The target was sensory transduction protein regX3 from Bordetella pertussis.

Target sequence: MPPKEFELAQLFFRNVGRLISRDVLAESVWNREIPATSRTLDTHLSNIRQKLQLRPQNGVRLSSSYALGYRLELVSDPQPQGDDAKDD

Starting binder sequence: MSPEEIQRAGLREIIRAGARFESISNAEEVREELERILRRYERLRREAAGDPRLSENLRKVITNARAFIRFVEAAAAQ

Structure prediction before any mutation:
């Protein structure tokens, strides 16, 4: 498995729930800027999504936001915190 | 805990174990931790056979544990 896929996955694992910008990902993993027209990051993220089965039906999602970046998040029951049925 | 809370806790265990994976040098330690998590959740799912909601939420933990183990094994083989 390519080292960049591993380094990207590790960064997301350490930052679950946090939005990580494209610039931060490029600097952290490639130690440099990546041209805005490059699809390298997108390809690596697609591969990670597939290899780790980061799909909502498995309770995990690697999402993207055009203006903001990327986020690994846990998809869970939409019930709010403090579900009274649990403690009643 | 609710089935959804159990799922979330299990997924967090898996992700925290994966986050410890720094290099080939600790790959076996991380893989062994992930396998211990996997076996525990497999046992819990067998015990939950009469509870479809809990069983499905445990399936998600098991699926992710297996995927992360393969990910670590592939990285270690480089």
């Amino acid at each position: 498995m390519p080292p960049k896929e591993f380094e990207l996955a590790q960064l997301f694992f350490r930052n679950v729930g946090r939005l990580i910008s494209r610039d931060v990902l490029a600097e952290s993993v490639w130690n440099r800027e990546i041209p805005a027209t490059s699809r390298t990051l997108d390809t690596h993220l697609s591969n990670i999504r597939q290899k780790l089965q980061l799909r909502p039906q498995n309770g995990v999602r690697l999402s993207s936001s055009y203006a903001l970046g990327y986020r690994l998040e846990l998809v869970s029951d939409p019930q709010p915190q403090g579900d009274d049925a649990k403690d009643d | 805990m609710s089935p959804e809370e159990i799922q979330r806790a299990g997924l967090r265990e898996i992700i925290r174990a994966g986050a410890r994976f720094e290099s080939i040098s600790n790959a076996e330690e991380v893989r062994e931790e992930l396998e211990r998590i996997l076996r525990r959740y497999e046992r819990l799912r067998r015990e939950a056979a009469g509870d479809p909601r809990l069983s499905e939420n445990l399936r998600k933990v098991i699926t992710n544990a297996r995927a992360f183990i393969r990910f670590v094994e592939a990285a270690a083989a480089q």

The structures here were computed rather than measured, so every effect on binding is a prediction too.

## Candidate 1: K60M and Q78E

Seemingly, the K60M/Q78E variant's predicted affinity was lower than that of the starting design, the first incumbent. On the binder's third helix, K60 had lain against target Q57 and N58, whereas methionine kept only N58. At the binder's C-terminus, Q78 had grazed target P3, and glutamate found no lasting partner. Methionine has roughly lysine's length without its charged tip, which may have mattered beside this polar loop, but either mutation could have caused the decline.

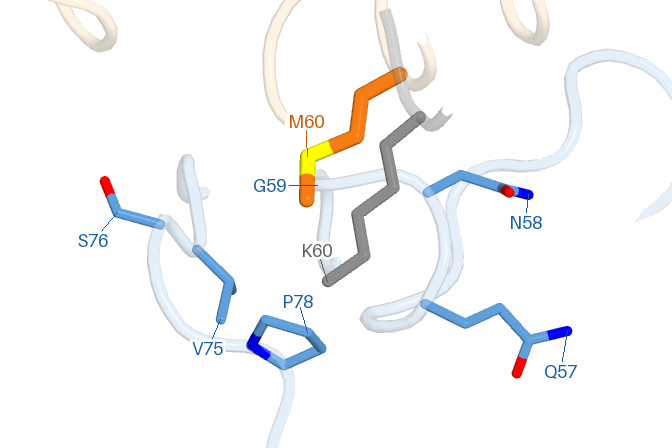
K60M with target Q57, N58, G59, V75, S76 and P78, showing the old side chain in gray, the new one in orange and the target's residues in blue. The close-ups each come from a single predicted structure, whose polar contacts are dashed; the discussion ignores those that don't recur across predictions.

## Candidate 2: K60H

From what the model says, K60H likely diminished binding a great deal. The complex could no longer be placed with confidence, so there were no trustworthy new contacts to inspect. Histidine is shorter, stiffer and mostly neutral, and it probably could not lie along target Q57 and N58 as lysine had.

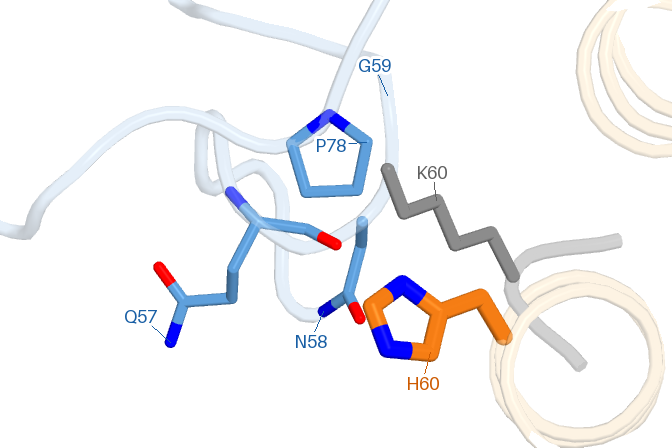
K60H with target Q57, N58, G59 and P78.

## Candidate 3: K60E

Basically, K60E pushed predicted binding sharply downward, again leaving no reliable binding mode. Glutamate shortened the side chain beside target Q57 and N58 and reversed its charge. All three replacements so far had given up lysine's positive charge, which suggested that charge counted here along with reach. The starting design remained the incumbent.

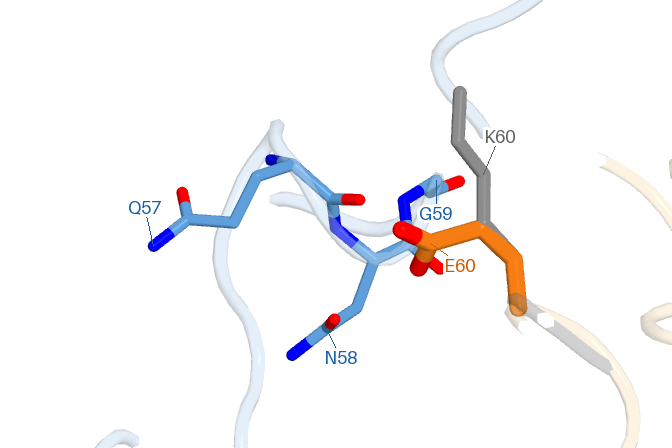
K60E laid onto the earlier design's pose, with target Q57, N58 and G59.

## Candidate 4: T63S

The T63S variant's computed affinity appeared far lower than the incumbent's. T63, on the binder's third helix, had only brushed target Q53 and N58, yet with serine the docking became uncertain. Serine keeps the hydroxyl and drops a methyl group, and such faint contacts did not explain so large an effect.

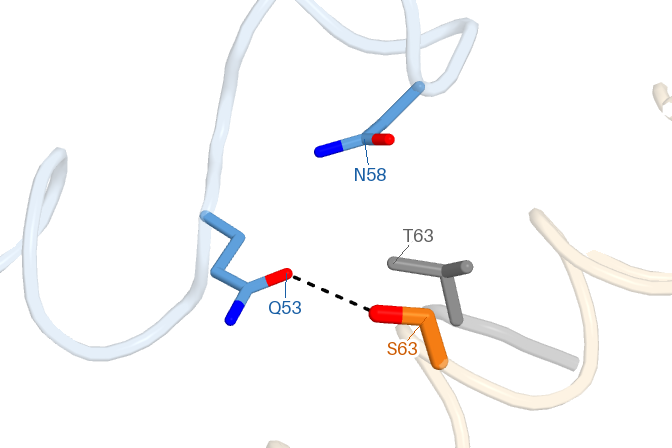
T63S with target Q53 and N58.

## Candidate 5: A19M

According to the model, A19M likely weakened binding. In the binder's first helix, A19 had sat against target F13 while its backbone hydrogen-bonded to target R14. Methionine touched both residues, but the hydrogen bond disappeared. Farther along the helix, binder L11 lost target V60 and binder I15 lost target V16. The larger side chain may have nudged the whole helix out of its seat, and it was not kept.

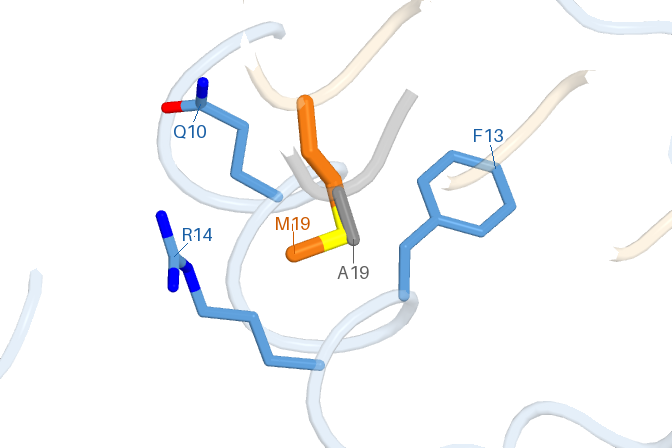
A19M with target Q10, F13 and R14.

## Candidate 6: F71L

In essence, F71L drove predicted binding steeply down. From the binder's third helix, F71 had pressed into a hydrophobic patch formed by target F6, A9 and L52. With leucine, the model found no dependable arrangement of the two proteins. Leucine is also nonpolar, so the patch presumably needed the size or flat face of the aromatic ring.

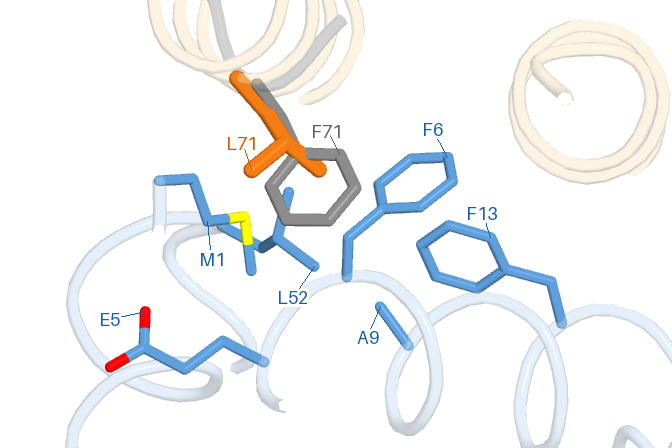
F71L with target M1, E5, F6, A9, F13 and L52.

## Candidate 7: G18V

The G18V variant's predicted affinity seemed higher than the incumbent's. G18, in the binder's first helix, had hardly reached target F13, whereas valine settled against it. A small hydrophobic side chain probably covered aromatic surface that glycine had left open, and replacing glycine may also have steadied the helix. This candidate became the incumbent.

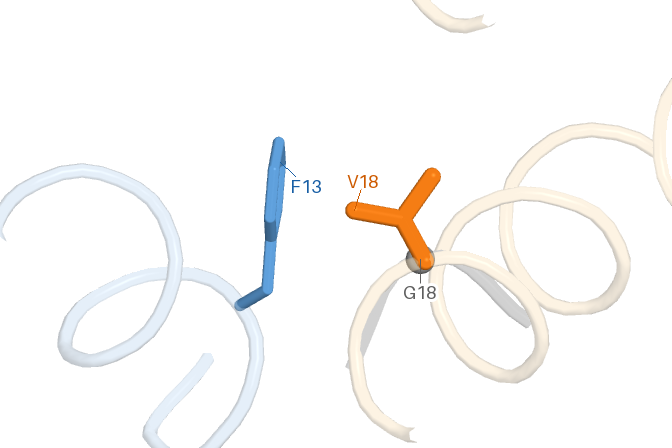
G18V with target F13.

## Candidate 8: I15V

Going by the model, I15V likely reduced binding. Both residues met target F13 and V16 from the binder's first helix, and the variant even gained a contact between binder A19 and target R14. The contacts therefore did not account for the loss, though valine, one carbon smaller, may have filled the space less snugly. I15 stayed.

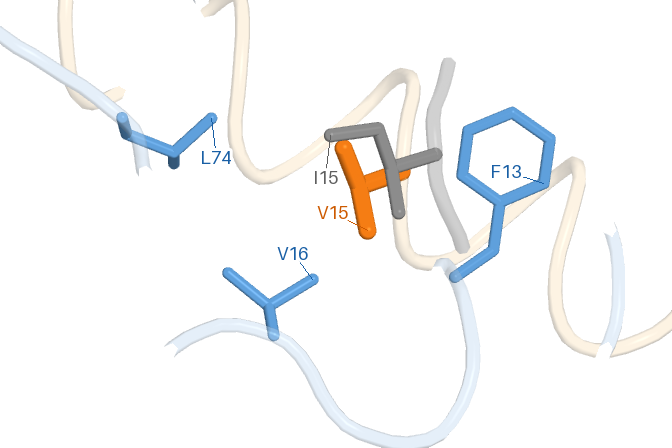
I15V with target F13, V16 and L74.

## Candidate 9: L11Y and Q78K

Put simply, L11Y with Q78K sent predicted binding far downward. L11, on the binder's first helix, had nestled against target G59, V60 and L74, while the terminal Q78 had only skimmed target M1 and P3. The variant had no credible docked structure. Tyrosine crowding a site suited to an aliphatic side chain was the likelier cause, although the lysine could not be ruled out.

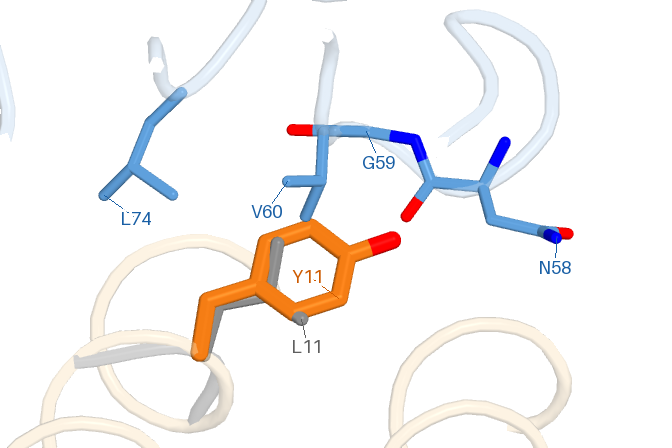
L11Y laid onto the earlier design's pose, with target N58, G59, V60 and L74.

## Candidate 10: E4A

Compared with the incumbent, the E4A variant appeared to have much lower predicted affinity. E4, near the start of the binder's first helix, had sat close to the similarly charged target D77, and alanine made only glancing contact with target S76. Removing a repulsion would ordinarily help, so the contacts left this result unexplained. The glutamate was retained.

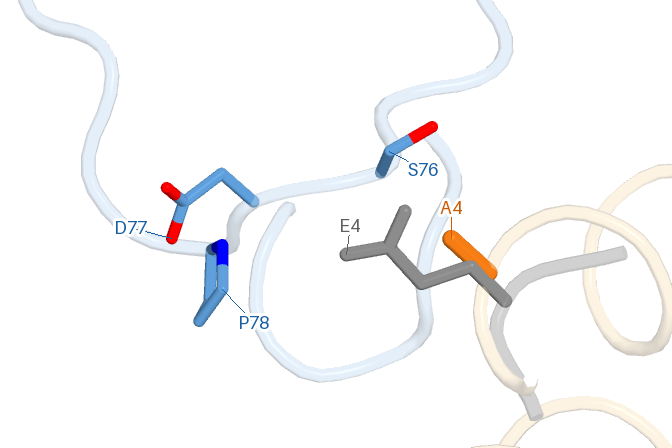
E4A with target S76, D77 and P78.

## Candidate 11: L11H and E22W

As modelled, L11H with E22W likely weakened binding severely. The binder adopted a different pose, in which H11 met target Q53 and N58 in place of leucine's partners G59, V60 and L74. In the loop after the binder's first helix, E22 had been only lightly in touch with target R14, whereas tryptophan leaned on F13 and R14.

Histidine may have been a poor fit for the nonpolar site, or tryptophan may have drawn the binder elsewhere. Neither was tried alone, and neither was carried forward.

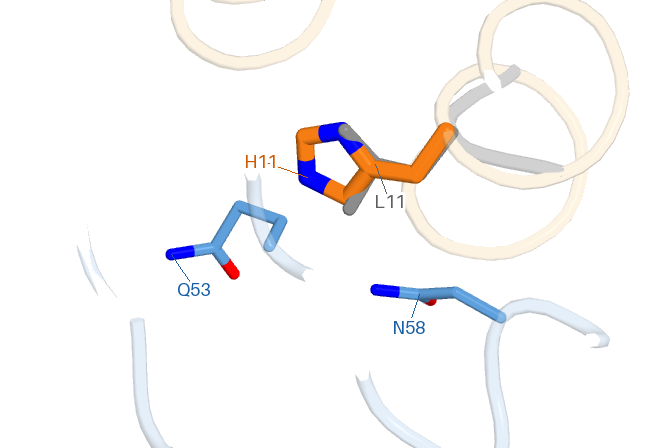
L11H with the old binder laid onto the new pose, beside target Q53 and N58.

## Candidate 12: I15E

Essentially, I15E pushed computed binding a long way down. Isoleucine had rested on target F13 and V16, and with glutamate the binder's placement became unreliable. Burying a carboxylate against nonpolar residues costs it its water without supplying a partner. Together with I15V, this suggested that the position needed both hydrophobicity and sufficient bulk.

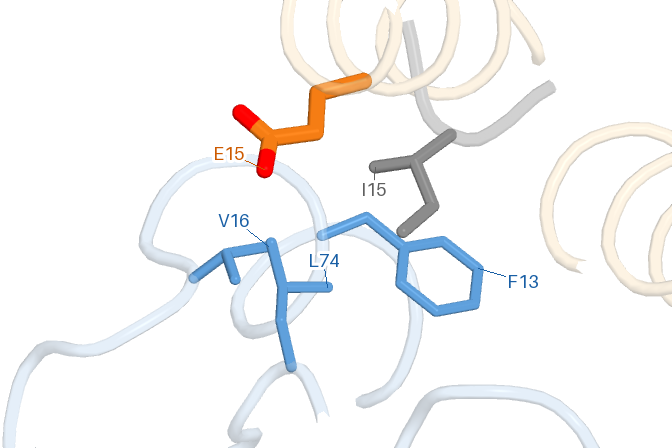
I15E with target F13, V16 and L74.

## Candidate 13: R12L and F21M

Seemingly, the R12L/F21M variant's predicted affinity exceeded the incumbent's. In the binder's first helix, leucine kept arginine's contact with target L74. In the following loop, methionine kept phenylalanine's contact with target F6 and the backbone hydrogen bond to target Q10, though one to target R14 was lost.

Leucine may have been a more natural neighbor for L74 than a charged residue, and flexible methionine may have fitted F6 more easily. Their contributions could not be separated, and both joined G18V in the new incumbent.

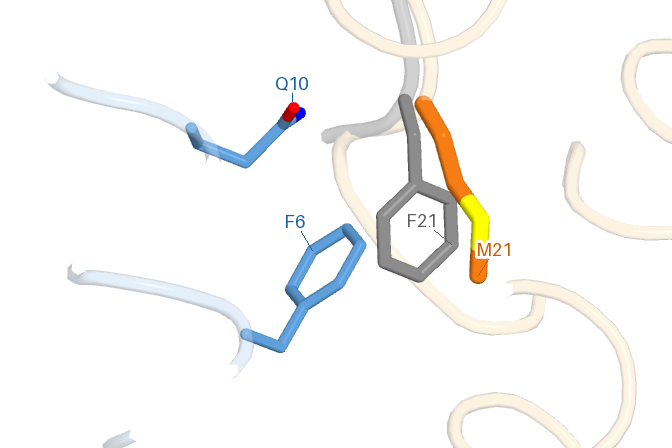
F21M with target F6 and Q10.

## Candidate 14: N57Q

From what the model says, N57Q likely had little effect on binding. N57, on the binder's third helix, had just reached target D77, and the longer glutamine made no persistent contact with the target. Binder Q7 also lost its hydrogen bond to the backbone of target V75, at no evident cost. Position 57 looked peripheral, and the incumbent stood.

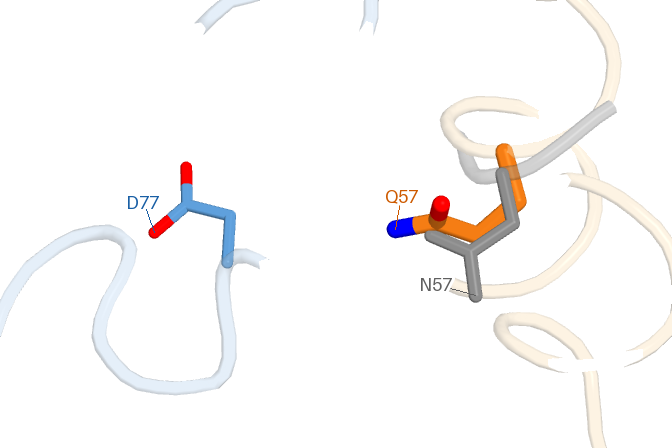
N57Q with target D77.

## Candidate 15: K60R and Q78F

Basically, K60R with Q78F left predicted binding about where it was. In the incumbent, K60 lay against target Q57 and N58 and formed a salt bridge with target D77. Arginine gave up that bridge, but hydrogen-bonded to the Q57 backbone and contacted target N58 and P78. At the binder's terminus, phenylalanine traded glutamine's hydrogen bond to the target M1 backbone for contact with target P3.

This fitted a preference for a long, positive side chain at position 60, although the two mutations might have offset each other. Neither was adopted.

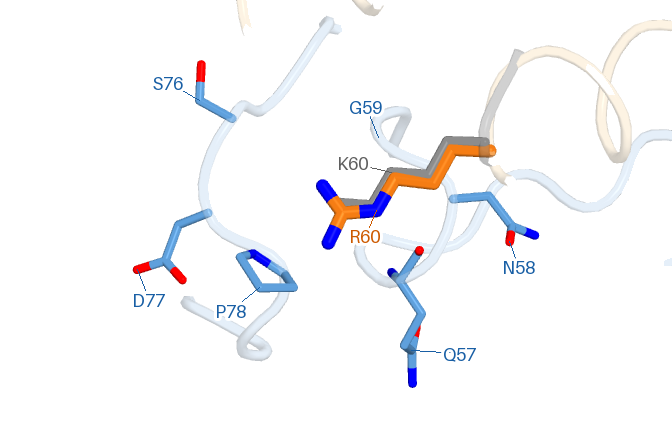
K60R with target Q57, N58, G59, S76, D77 and P78.

## Candidate 16: L11I

The L11I variant's computed affinity appeared higher than the incumbent's. Isoleucine stayed against target G59 and L74 but no longer reached V60, and binder F68 lost a contact with target L54. Those losses offered no explanation for the gain. Isoleucine branches closer to the backbone, and that shape may have suited the surface beside G59 while preserving leucine's size and nonpolar character. The mutation was kept.

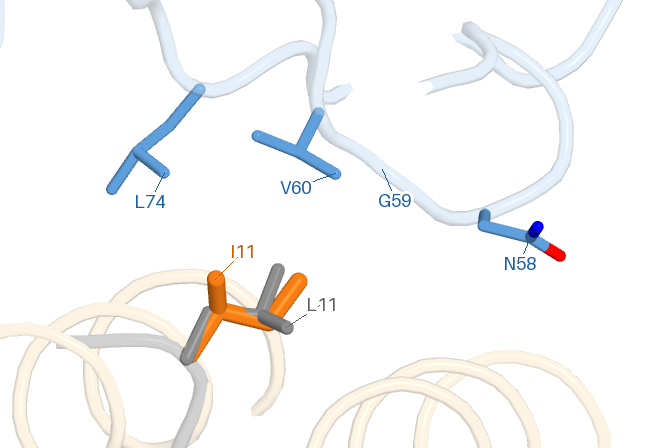
L11I with target N58, G59, V60 and L74.

## What the target wants from a binder

Candidate 16 was the best design overall, carrying L11I, R12L, G18V and F21M. Its interface was modelled with confidence, and its predicted binding was far better than that of the starting design.

Final binder sequence: MSPEEIQRAGILEIIRAVARMESISNAEEVREELERILRRYERLRREAAGDPRLSENLRKVITNARAFIRFVEAAAAQ

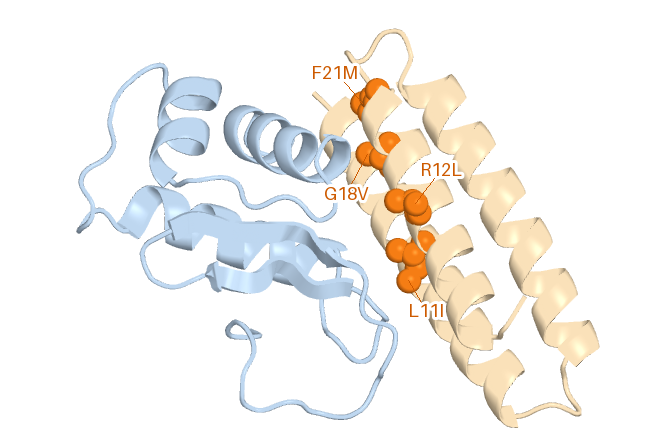
The whole final complex, with the target in pale blue, the binder in pale orange and the side chains that differ from the start as orange spheres.

The predictions favored closely fitted nonpolar side chains along the binder's first helix: isoleucine at 11 against target G59 and L74, isoleucine at 15 against F13 and V16, and valine at 18 with a small alanine at 19 against F13. Binder L12, against target V16 and L74, and binder M21, against target F6, were favored as a pair.

On the third helix, the predictions favored an aromatic ring at 71, which ended up contacting target M1, F6, A9, F13 and L52. Binder F68 shared F13 and L52, though it was never varied. Beside target Q57 and N58, position 60 did best with a long, positively charged residue. Binder R59 and N64, also untested, hydrogen-bonded to that same target loop, while the binder's backbone around 18 to 21 bonded to target Q10 and R14.

The changes to avoid, on these predictions, were a smaller or charged residue at 15, a bulky one at 19, leucine at 71, and histidine or glutamate at 60. Rings at 11 were suspect too, though seen only alongside other mutations. The predictions also favored leaving binder E4 and T63 alone, since trimming either was costly despite their slight contact with the target.